Interviewer: The target is valyl-tRNA synthetase from Ectothiorhodospiraceae: MKMSLDGADGTYRIQGYADGEIRINDVRYGQSLLVAPDTLITEWGPTSLEAVGRTDFKPVHELDPEVVLLGTGARQIFPSRELMLGMFESGIGLEVMDTASACRTYNVLMSEGRRVVAALIIDQGR

The starting minibinder is: GFSPEEIAERLAKYSEGSLIQFAARYPQLVVEEDPDISPEEFQRRARIFREAFAAVLEERFGADSERYRKYMEEFDADDQAYAEELYGQ

Here is the predicted structure of the unmutated complex.
Amino acid sequence: MKMSLDGADGTYRIQGYADGEIRINDVRYGQSLLVAPDTLITEWGPTSLEAVGRTDFKPVHELDPEVVLLGTGARQIFPSRELMLGMFESGIGLEVMDTASACRTYNVLMSEGRRVVAALIIDQGR
Amino acid sequence: GFSPEEIAERLAKYSEGSLIQFAARYPQLVVEEDPDISPEEFQRRARIFREAFAAVLEERFGADSERYRKYMEEFDADDQAYAEELYGQ
């Protein structure tokens, strides 16, 4: 009987971000997504930070993260009051950065065993 | 509302950069949430937040550090500016 002892329990790693695509576990994704060590949500719909509403963060809350990385696209953009206060009041740390930085930070936090969710905007409207 | 300890617990989850960014916006966030907030209530919430913020900075940098002094001075200046706007002079 073959047992996998590689320590990868379906862990999602971000291998790269370039040309509007995020490479996760050898698969390329061209649309905004949520990624956590054990969960990948590719039907996360926002194509820009301005399009993010409260319901878009419902899946984030359901993952019960201790910290959320919000990748805002090619440039760092401050999110709405509702998002900032909502995350603060829920006791969830929110780190806002451009998407490339979020991808790098996700890998660091994941390797430290943190309950991290990366909400990554890929701006497709250009 | 939240106690200083509850706020500090939440702030402790932020990186240094995000902590400072959030604190700088906090007075604005308070007014945006309650545009009719009284000056007394605004000051009360600012004092509670300040207590928590100072505790987190002290834990991270020490109360005698240049970073602690710099960040607390910036916070107090921002708070005073928003209070002046609210009071109308």

Designer: Every structure and effect discussed here is a computed prediction, unconfirmed by experiment.

Interviewer: The first trial combines binder mutations S15K, S18R and F22L. Loop residue S15 and helix 2's S18 hydrogen-bond to target E95, while F22, also in helix 2, rests against target M84 and F88. What happens?

Designer: Predicted affinity falls sharply, and no reliable binding pose emerges. Losing the serine hydroxyls or the aromatic ring could each be responsible.

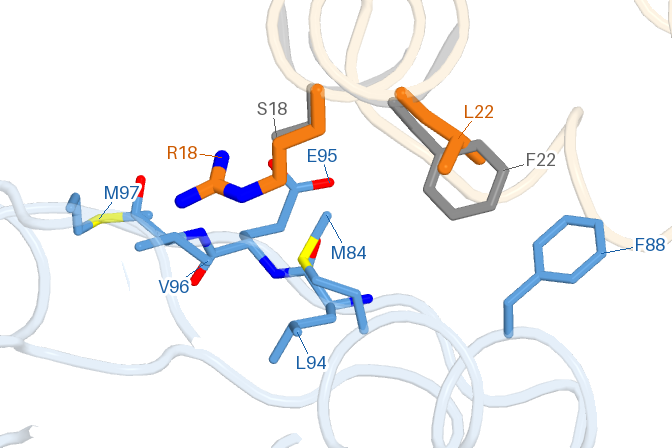
S18R and F22L overlaid on the earlier pose near target M84, F88 and E95, with old side chains gray, new ones orange and target residues blue. Only one of the repeated predictions is pictured each time, with dashes for its possible hydrogen bonds; some don't hold up in repeat predictions, and the text doesn't count them.

Interviewer: What about F2L, in the binder's opening loop, where F2 touches target F88 and E89?

Designer: It comes out far behind in the prediction, with no dependable placement. Leucine is still hydrophobic, so the ring's size or flat shape probably matters.

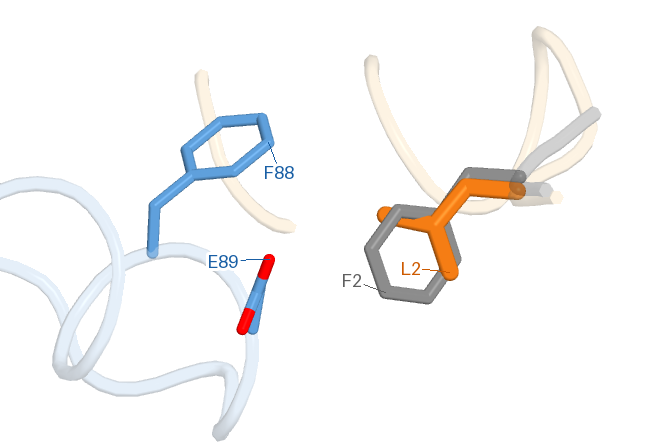
F2L beside target F88 and E89.

Interviewer: And F2V with I7R? Helix 1's I7 shares target F88 with binder F2.

Designer: The pair underperforms badly in silico, and its pose is uncertain. Removing a ring and putting charge beside a hydrophobic residue are both plausible causes.

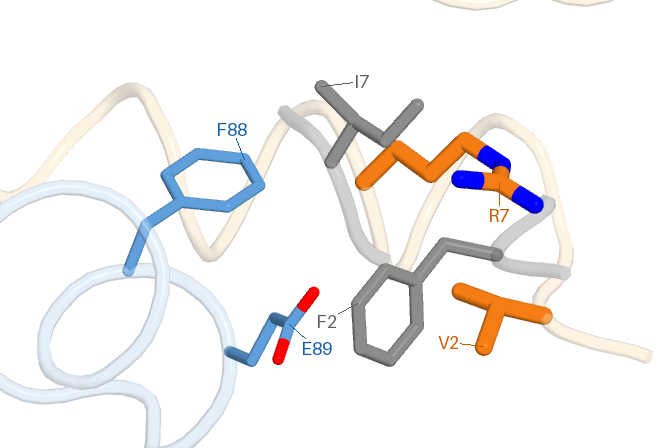
F2V and I7R overlaid on the earlier pose, with target F88 and E89.

Interviewer: Binder loop residue Y14 lies against target G93. How does Y14M fare?

Designer: It is predicted to be strongly deleterious. No convincing complex forms, perhaps because a flat ring covers the backbone at a glycine better than flexible methionine does.

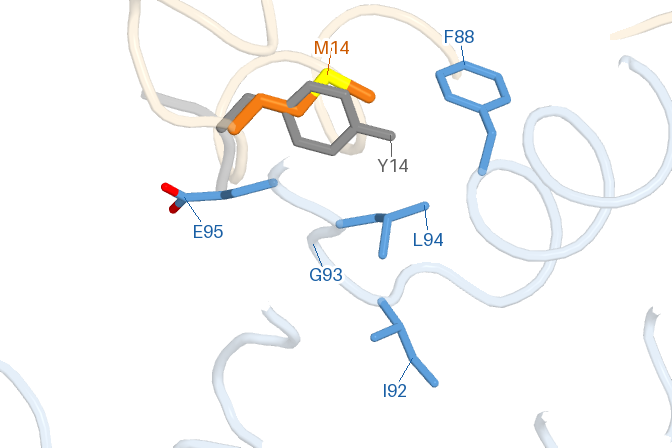
Y14M near target F88, I92, G93 and L94.

Interviewer: What does I7F do to helix 1's contact with target F88?

Designer: Predicted affinity drops steeply, leaving the new contacts unresolved. The space may suit a compact, branched side chain better than a bulky ring.

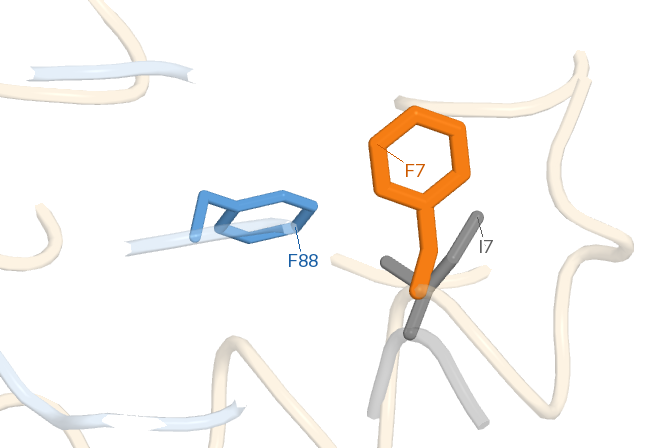
I7F beside target F88.

Interviewer: F22Y adds a hydroxyl to the binder ring touching target M84 and F88. What follows?

Designer: It falls far behind the starting design in the prediction, without a trustworthy pose. Burying a polar group in that greasy patch is probably costly.

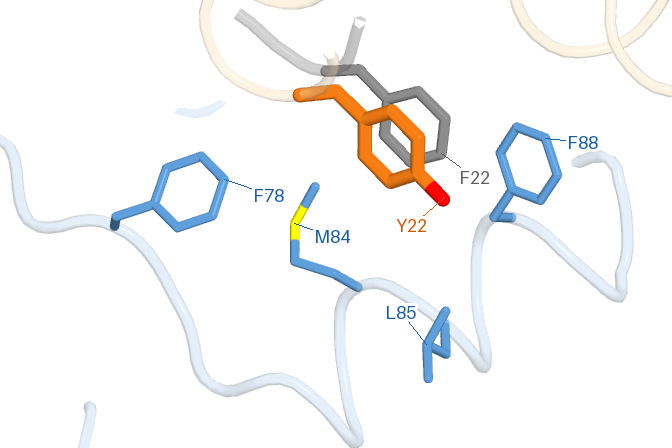
F22Y among target F78, M84, L85 and F88.

Interviewer: Further along helix 2, L29 touches target R81 and L85. What about L29F?

Designer: It outperforms in silico and becomes the running best. F29 keeps both contacts and reaches target M84. Binder F22 also gains target L85, and binder E32 forms a salt bridge with target R81. The larger side chain seems to fill out the hydrophobic surface against the target's helix.

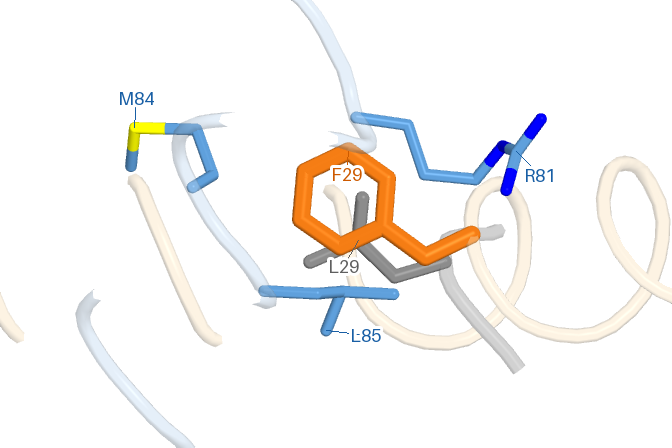
L29F with target R81, M84 and L85.

Interviewer: On that background, F22Y comes with E32A. In helix 2, F22 now touches target M84, L85 and F88, and E32 pairs with target R81.

Designer: The combination is predicted to be highly deleterious, with no credible pose. F22Y alone does similar damage, so the cost of removing the salt bridge is unknown.

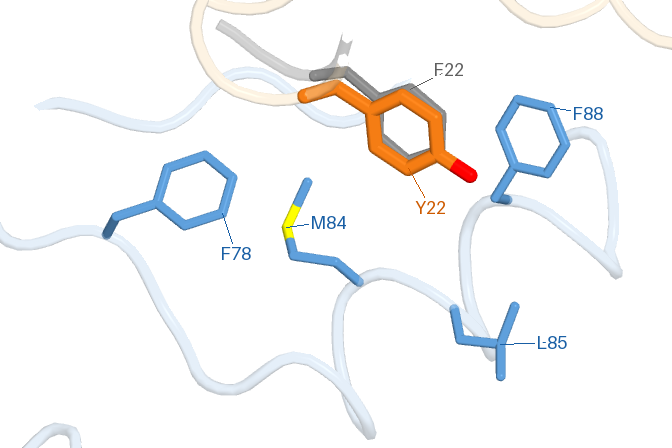
F22Y near target F78, M84, L85 and F88.

Interviewer: G17, early in helix 2, has no consistent target contact. What does G17R do?

Designer: Predicted affinity rises, and R17 joins F29 in the running best. It hydrogen-bonds to the backbone of target V96. Arginine's length probably lets it reach a strand that glycine cannot.

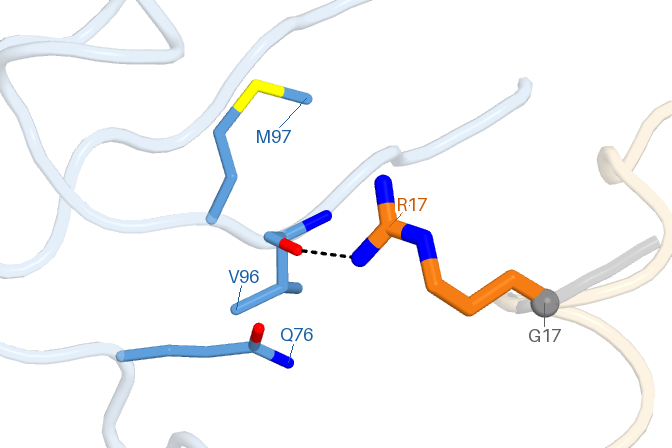
G17R with target Q76, V96 and M97.

Interviewer: Next come R17G, F29L and A54R. Binder R17 bonds to target V96, binder F29 covers target F78, R81, M84 and L85, and helix 3's A54 has no regular target partner.

Designer: This underperforms heavily in silico. Neither G17 nor R54 engages the target steadily, L29 keeps only target R81, and binder F22 loses target L85. Undoing two favorable mutations probably explains it, though A54R's share is unknown.

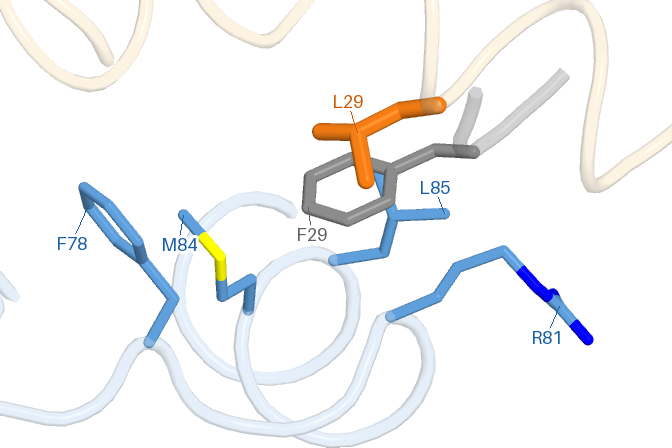
F29L with target F78, R81, M84 and L85.

Interviewer: E32K reverses the charge of the binder residue paired with target R81. What is the effect?

Designer: It comes out behind in the prediction. K32 finds a salt bridge with target E82 but sits near the positive R81, and binder F22 and F29 both lose target L85. Repulsion and looser packing likely outweigh the new pairing.

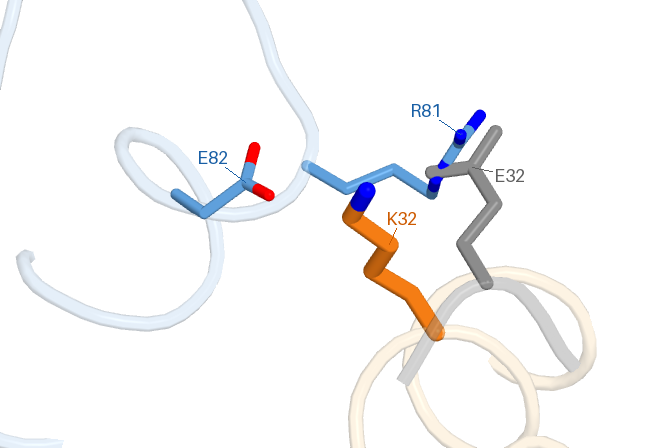
E32K beside target R81 and E82.

Interviewer: And R45E, at a helix 3 position with no stable target contact?

Designer: Predicted affinity falls, so the running best stands. E45 makes no stable contact either, although binder E33 gains a salt bridge with target R81. The contacts don't explain the decline.

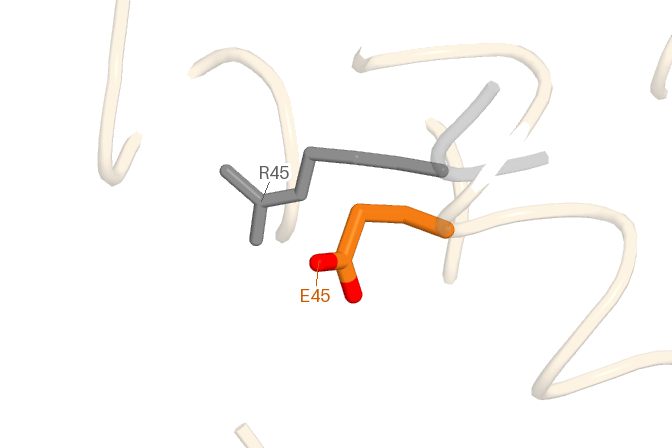
R45E, with no target residue close enough to draw.

Interviewer: Now S18G, R45E and R60K come together. Binder S18 hydrogen-bonds to target E95, while neither helix 3 arginine steadily touches the target.

Designer: The set is predicted to be beneficial, and all three carry forward. G18 only grazes target L94 and E95, and E45 and K60 remain unengaged. Binder Q21 now lies against target V96 and bonds to its backbone, and binder E33 pairs with target R81. Binder R10 and K13 lose backbone bonds to target F88 and G91, respectively. Glycine may let helix 2 settle against the strand, but no mutation can be credited separately.

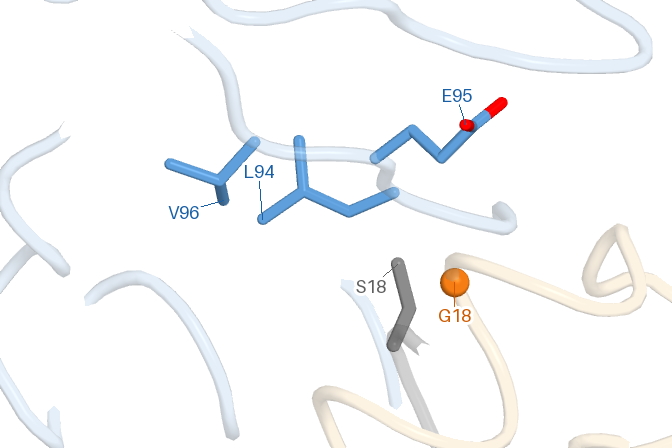
S18G with target L94, E95 and V96.

Interviewer: What about A46M in helix 3 with D79V in helix 4? Neither original residue has a persistent target contact.

Designer: They come out ahead in the prediction and enter the running best. Neither replacement holds a contact either. Binder R10 gains packing against target E89, while binder Y14 loses target L94. Those changes offer no clear explanation, and the effect may be indirect.

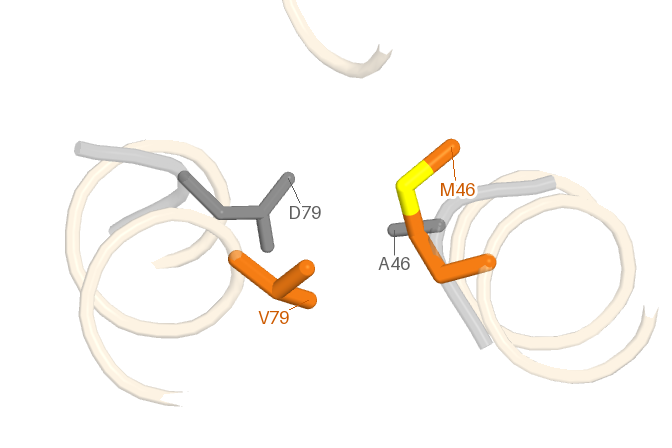
A46M and D79V, with no target residue near enough to show.

Interviewer: Helix 1's K13 just brushes target E66, G91 and G93. How does K13N do?

Designer: It is predicted to be neutral and isn't kept. N13 touches target E66 and bonds to target G91's backbone. Binder Y14 gains hydrogen bonds to the target backbone, but it and binder F22 and F29 each lose some packing, so the changes may cancel.

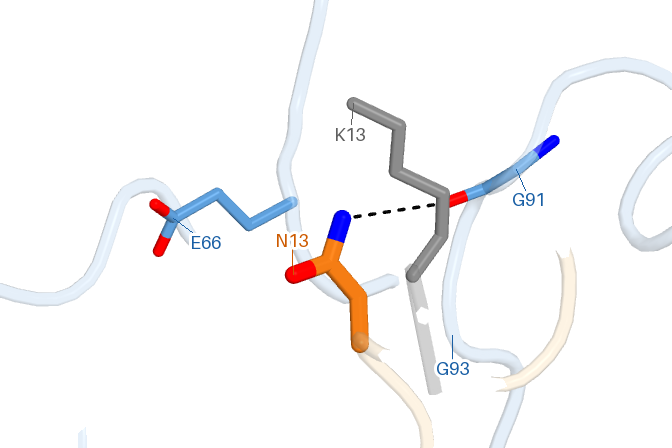
K13N near target E66, G91 and G93.

Interviewer: And R25Q, where helix 2's arginine leans on target F78?

Designer: Predicted affinity is essentially unchanged, and R25 stays. Glutamine touches the same ring, suggesting that this contact doesn't need a charge.

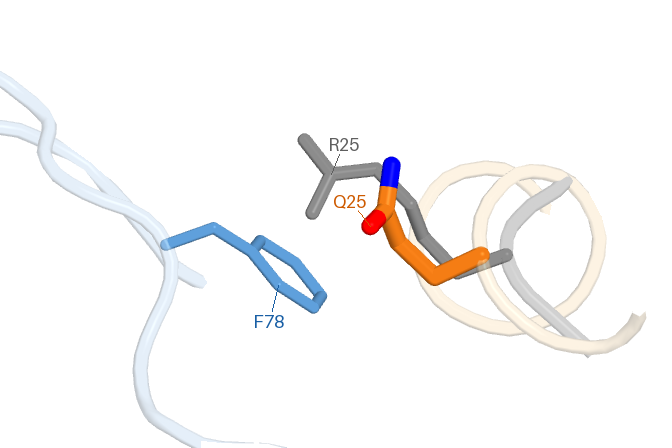
R25Q beside target F78.

Interviewer: G18N puts a side chain where the binder's glycine skims target L94 and E95. What happens?

Designer: It underperforms by a wide margin in silico. Yet N18 hydrogen-bonds to target E95 and nestles against E95 and V96. Other contacts appear too, while binder R10, Y14 and R17 lose packing against target E89, G93 and E95, respectively. Added bulk may disturb the fit more than a hydrogen bond repays.

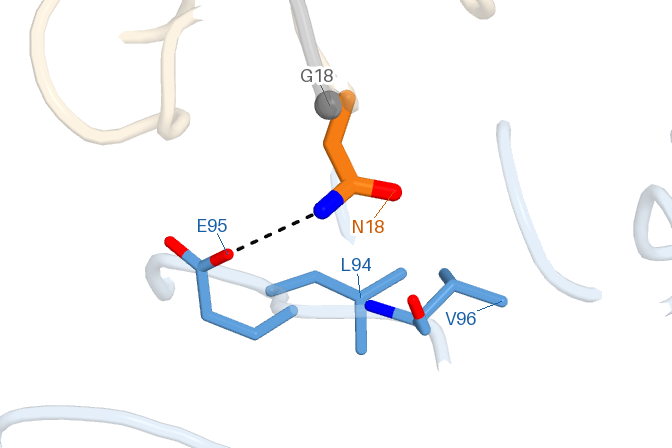
G18N near target L94, E95 and V96, with the old binder overlaid on the new pose.

Interviewer: What about Y14M, F29A and E45Q? Binder Y14 touches target F88 and G93, binder F29 spans target F78, R81, M84 and L85, and binder E45 has no steady contact.

Designer: Predicted affinity falls greatly, and the pose shifts. M14 keeps only target F88, and A29 only target R81, to which Q45 now hydrogen-bonds. Binder F2 and I7 leave target F88, while binder F2 and R10 pick up target L85. Losing both rings probably unseats the binder, though the effects aren't separated.

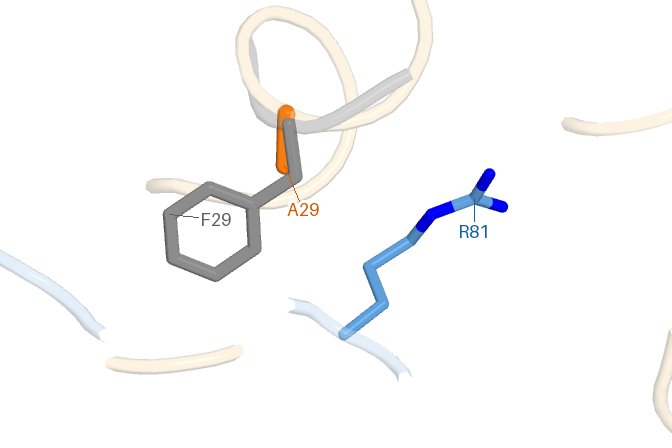
F29A near target R81, with the old binder overlaid on the new pose.

Interviewer: Which design is best overall?

Designer: The one carrying G17R, S18G, L29F, R45E, A46M, R60K and D79V. It comes out far ahead of the start in the prediction, with a confidently modelled interface: GFSPEEIAERLAKYSERGLIQFAARYPQFVVEEDPDISPEEFQREMRIFREAFAAVLEEKFGADSERYRKYMEEFDADVQAYAEELYGQ

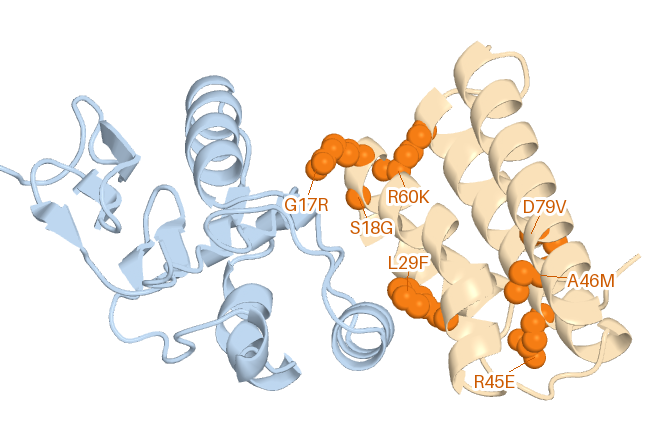
The final complex, with the target pale blue, the binder pale orange and side chains that differ from the start as orange spheres.

Interviewer: What does this target want from a binder?

Designer: The predictions favor closely fitted hydrophobic cover for target F78, M84, L85 and F88. On the binder, that means phenylalanine at 2, 22 and 29, isoleucine at 7 and tyrosine at 14, supported by L11, which no trial varies.

Along target E95 and V96, they favor a long hydrogen-bond donor, arginine, at binder position 17 and minimal bulk at 18, with binder S15 and Q21 adding hydrogen bonds. Opposite target R81 they favor negative charge, supplied by binder E32 and E33. Binder positions 13 and 25 tolerate the neutral amides tried.

They disfavor replacing the binder's rings at 2 or 14 with leucine or methionine, respectively, enlarging 7 or 18, adding a hydroxyl at 22, and putting positive charge at 32.